# Editing a minibinder against a bacterial peptidase M48 domain-containing protein

The target was a bacterial peptidase M48 domain-containing protein, possibly a single domain of it. The site was a mostly helical surface toward its C-terminal end.

Target sequence: MSISTNKLFNNHTSDNIFQEFEQRFRSILYQKYTHLSALCIDCYTVSQYKLQENVPLIEGLSNDTFAYSIDVKSDGVQRAVFVAIILSPELYELFKFTEMEKMAAIAHEVGHIIHYFNEALSTAGTMIIEIKADEVAAKLGLAEPLKSVLHKLKSSKRYSKEQCQLMDLRIQMLNYYNVS

Starting 65-residue minibinder: MEEKFKFVDKLRELLEKYEPQFDDELESYFDELYDLVENGASRDEIWDVVLEAVEYFYIKKYLGR

The predicted pose of the binder on its target:
């Protein structure tokens, strides 16, 4: 066993999903995205994050958020990157997400963190940013659970016509990765 | 329909549901996609053109530019 202390997640929740995700996918992620090993991703629930005193406020964080990633740089001499995944357990329970579907949602958010520092993507349309995050999940073998998440969201009738059309496009792009 | 074009055909079908008349630029992206698939281009090369087409579509359809 390596004596490395590098962890993908600093999990503040009571949910074991992040440890299970890390056990399964950390090696593959570090192989494919070597810069990720320089980060440690803080993990919170929505309610837990809102109660934290020493983390950035996120305007508009709501019960509708599955997982969310942020990056915050401290001022001054020391530069620090704060990246977090923020879960909405209410939505996971509402939609009856399986463990693999939860992992696919987490992988999508890890994808946002992986691509955060790409300035071309930071100015791209919202859809390209989402598709690139989906690509990370697909490369981990999670395309099918991610498509299942998107189908469940569409079926819920909680989303606008435009939101559902964009989910259709994401599903089609994920189908590209499923072609055997 | 040939199996190798299945993805490009399904993508075209989806976009046509939202925008039944492609402009010349979007048609050009699909012409390029069909050529790449026909000529056995790599998965990455096809994917890059797919992303350009989708970005163009999204900007024109939803951002109004």
């Amino acid at each position: 066993m390596s004596i490395s202390t590098n962890k993908l997640f600093n999990n503040h929740t009571s949910d074991n999903i992040f440890q299970e995700f890390e056990q399964r996918f950390r090696s593959i992620l570090y192989q494919k995205y070597t810069h990720l090993s320089a980060l440690c991703i803080d993990c919170y629930t929505v309610s837990q994050y809102k109660l934290q005193e020493n983390v950035p406020l996120i305007e508009g964080l709501s019960n509708d958020t599955f997982a969310y990633s942020i990056d915050v740089k401290s001022d001054g001499v020391q530069r620090a990157v704060f990246v977090a995944i923020i879960l909405s357990p209410e939505l996971y329970e509402l939609f009856k997400f399986t463990e693999m579907e939860k992992m696919a949602a987490i992988a999508h958010e890890v994808g946002h963190i992986i691509h955060y520092f790409n300035e071309a993507l930071s100015t791209a349309g919202t859809m390209i940013i989402e598709i690139k995050a989906d690509e990370v999940a697909a490369k981990l073998g999670l395309a099918e659970p991610l498509k299942s998440v998107l189908h469940k969201l569409k079926s819920s009738k909680r989303y606008s016509k435009e939101q559902c059309q964009l989910m259709d496009l994401r599903i089609q792009m994920l189908n590209y990765y499923n072609v055997s | 329909m040939e199996e190798k074009f299945k993805f490009v055909d399904k993508l075209r079908e989806l976009l046509e549901k939202y925008e039944p008349q492609f402009d010349d630029e979007l048609e050009s992206y699909f012409d390029e996609l069909y050529d790449l698939v026909e000529n056995g281009a790599s998965r990455d090369e096809i994917w890059d053109v797919v992303l350009e087409a989708v970005e163009y579509f999204y900007i024109k359809k939803y951002l109004g530019r």

The site spanned target residues Gly125 to Glu135 and Glu162 to Val179, which faced the binder's first and third helices. All structures and binding outcomes here were computed, not measured. Each variant was made from the best design so far, called the template, and compared with it.

## Methionine in place of Val54

Binder Val54, in helix 3, rested against target Met173. Methionine here was predicted to impair binding. No reliable pose emerged, but the longer side chain may have crowded the interface.

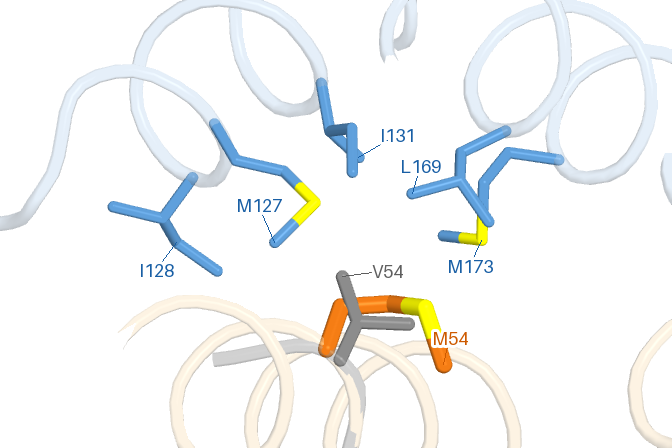
Methionine (orange) in place of Val54 (gray), with target Met127, Ile128, Ile131, Leu169 and Met173 in blue. Each close-up shows one of several predicted models, with close polar atoms joined by dashes; the text counts only contacts that most of the models share.

## Arginine in place of Lys10 and phenylalanine in place of Tyr18

In binder helix 1, Lys10 grazed target Gln172, while Tyr18 lay against target Gln165 and hydrogen-bonded to its backbone. With both edits, predicted binding was weaker. The complex was too uncertain to interpret. Losing the tyrosine hydroxyl may have mattered, but neither edit was tested alone.

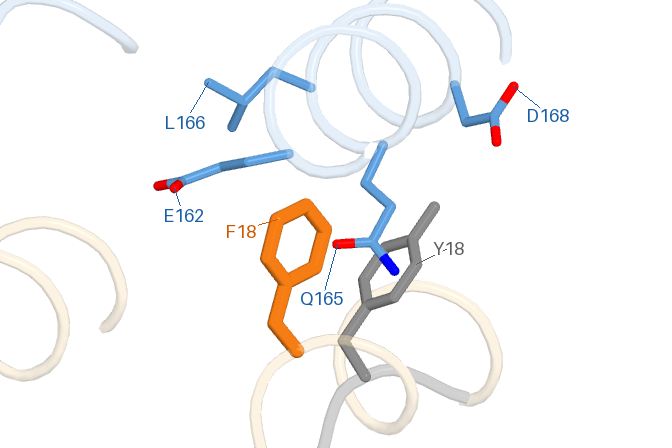
Phenylalanine in place of Tyr18, with target Glu162, Gln165, Leu166 and Asp168.

## Histidine in place of Leu11

Binder Leu11, in helix 1, touched target Gln172. Histidine was predicted to be deleterious. The binder could not be placed with confidence; a polar ring was perhaps a poor substitute for leucine's hydrocarbon surface.

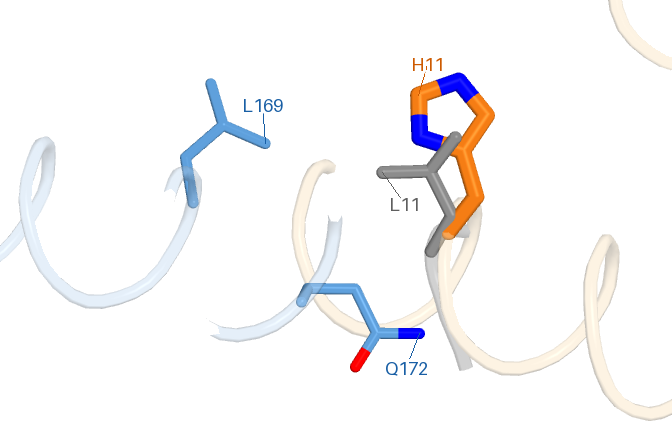
Histidine in place of Leu11, overlaid on the template's pose, with target Leu169 and Gln172.

## Leucine in place of Tyr62

Binder Tyr62, late in helix 3, hydrogen-bonded to target Gln165. Computed binding went down with leucine. The new contacts were uncertain, but leucine's side chain cannot hydrogen-bond, which may explain the loss.

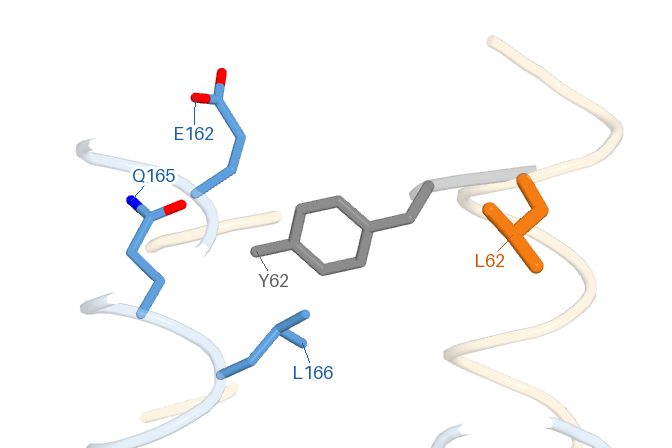
Leucine in place of Tyr62, with target Glu162, Gln165 and Leu166.

## Phenylalanine in place of Arg43

Binder Arg43, in helix 3, met target Tyr176 through packing and main-chain hydrogen bonding. Phenylalanine weakened predicted binding. No dependable arrangement was found; a rigid ring may have fitted less easily than a flexible, charged chain.

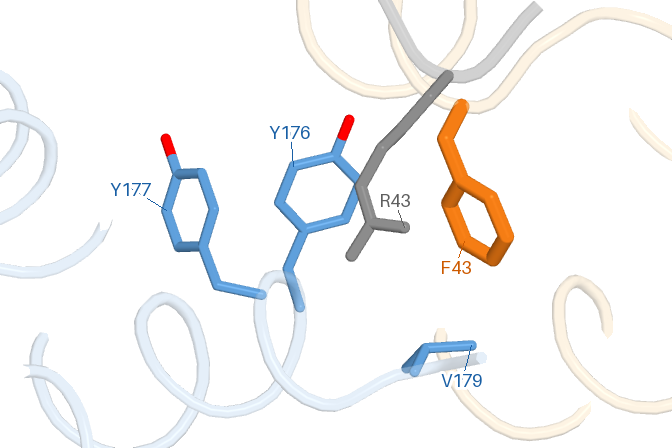
Phenylalanine in place of Arg43, with target Tyr176, Tyr177 and Val179.

## Glutamate in place of Leu11

This edit replaced the binder leucine beside target Gln172 with an acid. It was predicted to be strongly deleterious. The pose was unresolved, but partly burying a charge would plausibly be costly.

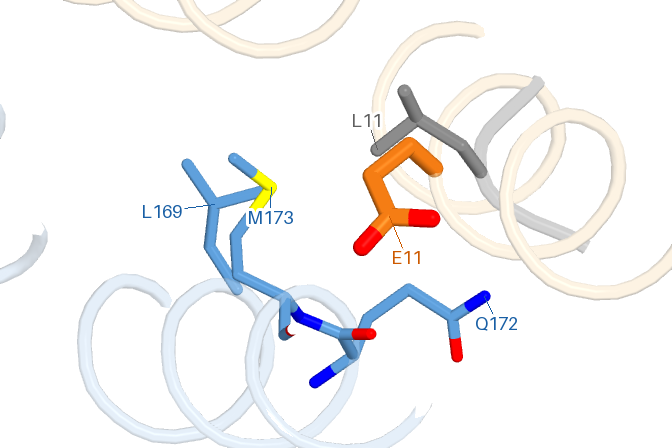
Glutamate in place of Leu11, overlaid on the template's pose, with target Leu169, Gln172 and Met173.

## Aspartate in place of Leu14

Binder Leu14, in helix 1, sat against target Asp168, Leu169 and Gln172. Aspartate was predicted to impair binding. It gave no trustworthy pose. The short acid probably sacrificed packing and may have been repelled by Asp168.

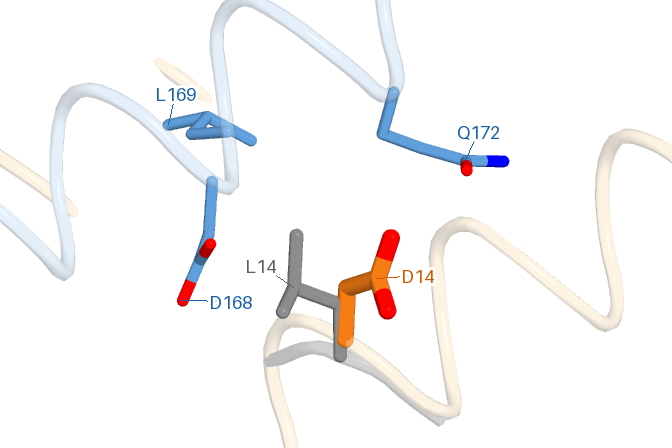
Aspartate in place of Leu14, overlaid on the template's pose, with target Asp168, Leu169 and Gln172.

## Asparagine in place of Tyr18

Binder Tyr18 offered target Gln165 both a packing surface and a hydrogen bond. With asparagine, computed binding went down. The binder's placement was uncertain; asparagine can hydrogen-bond, but likely lacked tyrosine's reach.

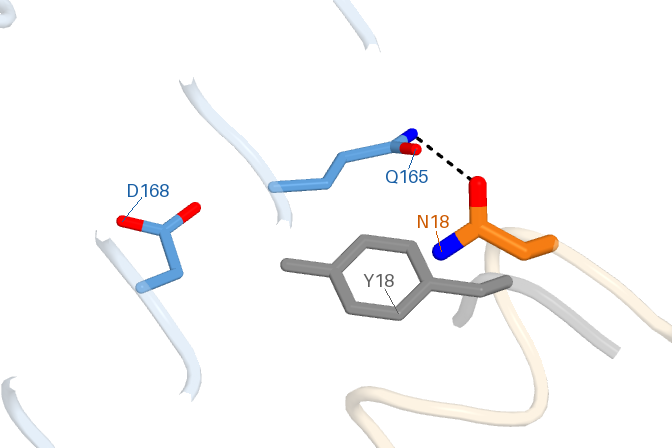
Asparagine in place of Tyr18, with target Gln165 and Asp168.

## Tryptophan in place of Phe7

Binder Phe7, in helix 1, nestled against target Gln172, Met173 and Tyr176. Tryptophan was predicted to improve binding, and this variant replaced the starting design as the template.

Trp7 kept those neighbors, reached target Asn175 and added main-chain hydrogen bonding with Gln172. Elsewhere, binder Leu51 met target Ile131, while binder Tyr18 lost its bond to the target's Gln165 backbone. The larger ring probably covered this helical surface more fully.

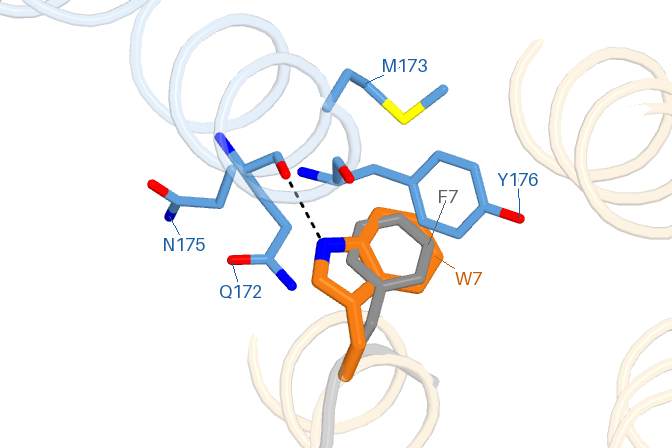
Tryptophan in place of Phe7, with target Gln172, Met173, Asn175 and Tyr176.

## Serine in place of Glu55

In the template, binder Glu55 in helix 3 touched target Gly125 and Ile128 and hydrogen-bonded to the Gly125 backbone. Predicted binding was weaker with serine. Only the Ile128 contact remained, and binder Tyr58 lost touch with target Thr126. Serine was probably too short to reach Gly125.

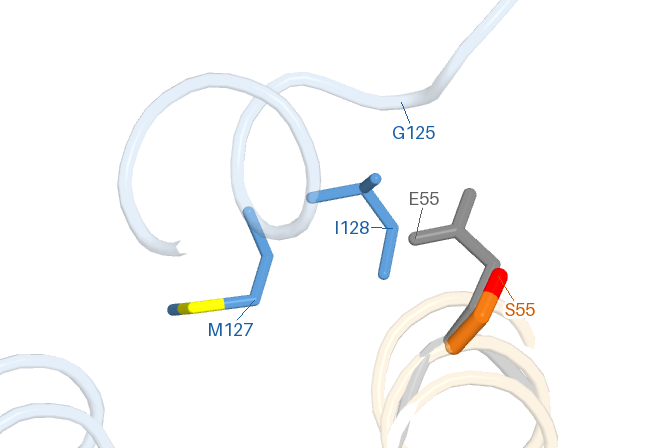
Serine in place of Glu55, with target Gly125, Met127 and Ile128.

## Valine in place of Trp7

Binder Trp7 covered target Gln172, Met173, Asn175 and Tyr176. Computed binding went down sharply with valine. No convincing complex formed in the prediction, consistent with this position needing a broad aromatic surface.

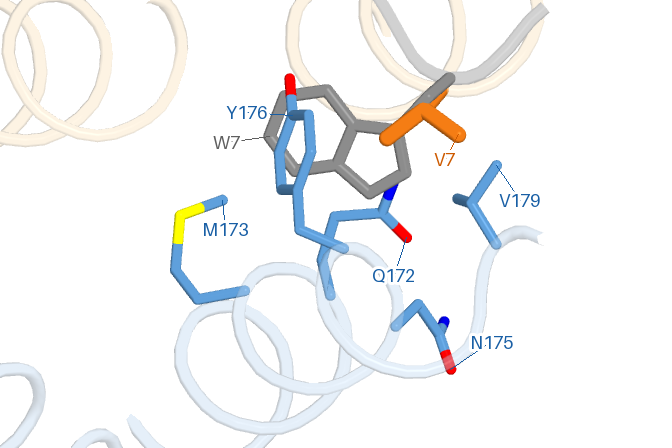
Valine in place of Trp7, with target Gln172, Met173, Asn175, Tyr176 and Val179.

## Aspartate in place of Glu55

This edit shortened the binder acid that contacted target Gly125 and Ile128. It was predicted to be deleterious. Like serine, aspartate retained Ile128 but lost Gly125, suggesting that charge was not enough without glutamate's length.

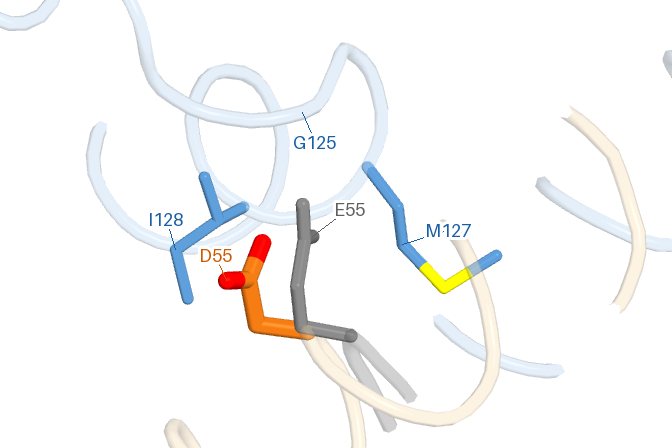
Aspartate in place of Glu55, with target Gly125, Met127 and Ile128.

## Tyrosine in place of Leu11

Binder Leu11 still leaned on target Gln172. With tyrosine, predicted binding was much weaker. Its contacts could not be assigned. Taken with histidine and glutamate, this suggested a snug position unsuited to rings or polar groups.

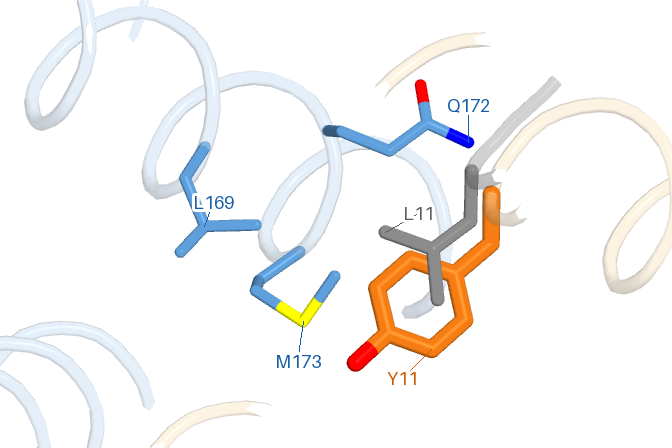
Tyrosine in place of Leu11, with target Leu169, Gln172 and Met173.

## Lysine in place of Arg43 and glutamate in place of Tyr58

In binder helix 3, Arg43 engaged target Tyr176, and Tyr58 lay against target Thr126, Met127 and Leu166. The pair of edits was predicted to be beneficial, and both entered the template.

Lys43 preserved arginine's contacts. Glu58 touched target Gly125, Thr126 and Met127 and hydrogen-bonded to the backbone of Thr126, Met127 and Ile128. Binder Lys10 settled against target Gln172, and binder Tyr18 gained contact with target Met127 and a bond to the Leu166 backbone. Binder Trp7, Leu11 and Leu14 lost contact with target Asn175, Gln172 and Leu169, respectively.

The first turn of a helix exposes backbone NH groups that suit a carboxylate, so Glu58 may have capped this target helix. Neither edit was isolated, however, so the gain belonged to the pair.

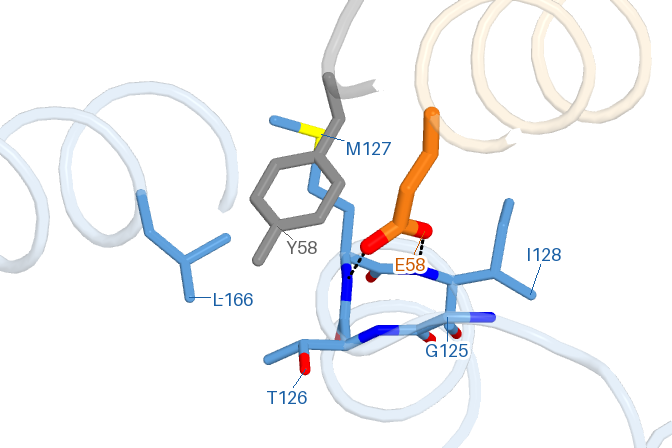
Glutamate in place of Tyr58, with target Gly125, Thr126, Met127, Ile128 and Leu166.

## Tyrosine in place of Leu14

Binder Leu14 now contacted target Asp168 and Gln172. Tyrosine was predicted to impair binding severely. The pose was indeterminate. Alongside the aspartate result, this pointed to a need for a medium-sized nonpolar side chain.

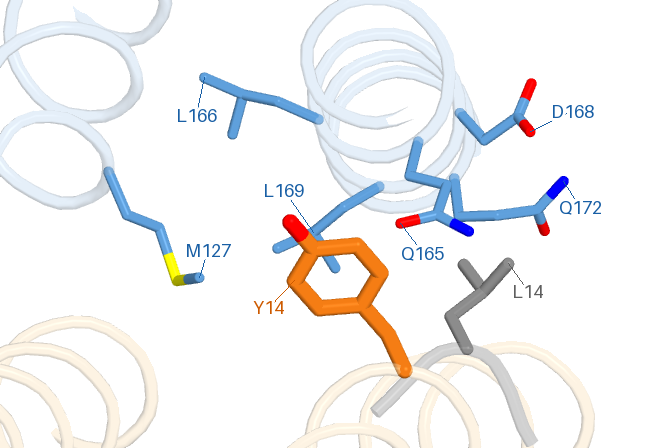
Tyrosine in place of Leu14, with target residues including Asp168, Leu169 and Gln172.

## Lysine in place of Ile59

Binder Ile59, in helix 3, had no consistent contact with the target. Computed binding went up with lysine, and the variant became the template. Lys59 made no lasting contact either, and binder Trp47 lost a hydrogen bond to target Tyr177. The contacts did not explain the gain.

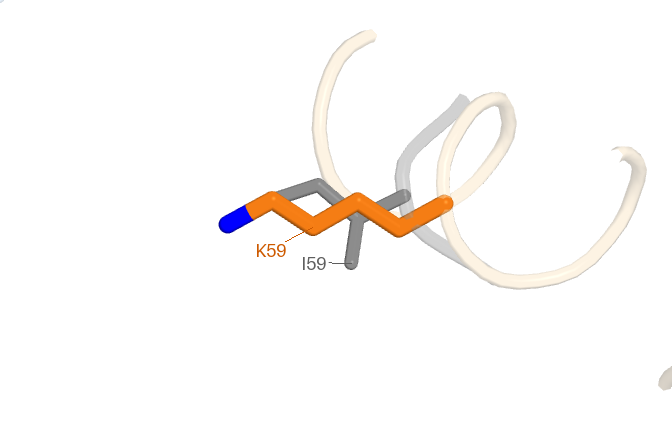
Lysine in place of Ile59, with no target residue near enough to draw.

## Threonine in place of Glu25

Binder Glu25, in helix 2, made no persistent contact with the target. Threonine was predicted to be neutral and was not kept. It too stayed off the interface, probably explaining the lack of change.

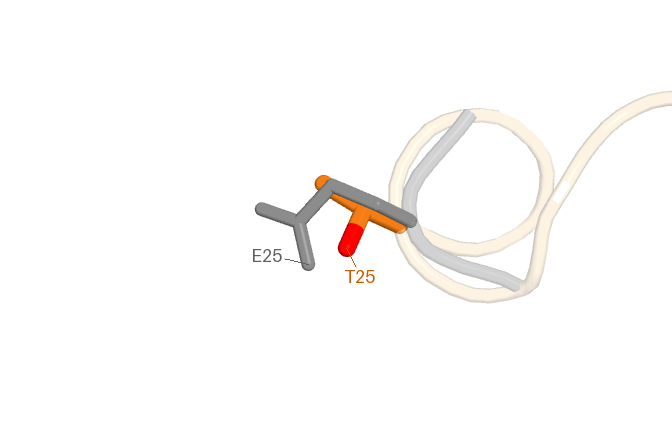
Threonine in place of Glu25, with no target residue near enough to draw.

## The final design

The best design carried tryptophan in place of Phe7, lysine in place of Arg43, glutamate in place of Tyr58 and lysine in place of Ile59. Its predicted binding was much stronger than the starting design's, and its interface was modelled with confidence.

Final sequence: MEEKFKWVDKLRELLEKYEPQFDDELESYFDELYDLVENGASKDEIWDVVLEAVEYFEKKKYLGR

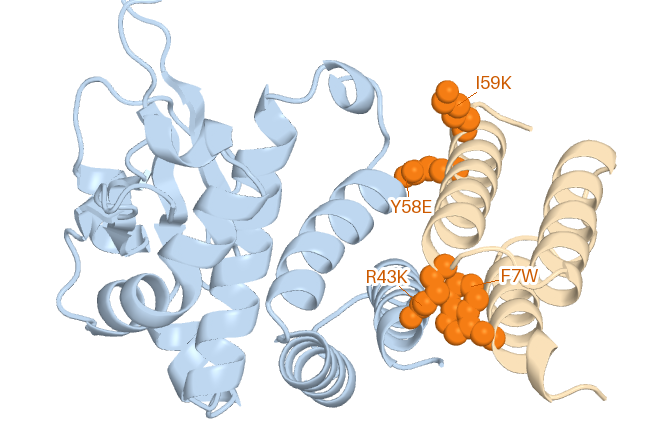
The final complex, with the target pale blue, the binder pale orange and side chains that differ from the start as orange spheres.

## What this target wants from a binder

In binder helix 1, the predictions favored a large aromatic at position 7, spread over target Gln172, Met173, Asn175, Tyr176 and Val179. They also favored leucines at 11 and 14, and tyrosine at 18 to reach the target backbone at Gln165 and Leu166.

In helix 3, they favored lysine at 43 beside target Tyr176, together with glutamate at 58 facing the target backbone from Thr126 to Ile128. Compact valine was preferred at 54, glutamate at 55, and tyrosine at 62, which ended up hydrogen-bonded to target Glu162. Lysine at 59 helped for unclear reasons. Binder Ile46, Trp47 and Val50 together covered target Ile131, Met173, Tyr176 and Tyr177, with Trp47 also bonding to Glu135, but were never varied.

The predictions argued most strongly against valine at 7, glutamate or tyrosine at 11, and tyrosine at 14. They also disfavored histidine at 11, aspartate at 14, shorter side chains at 18, 55 and 62, phenylalanine at 43 and methionine at 54.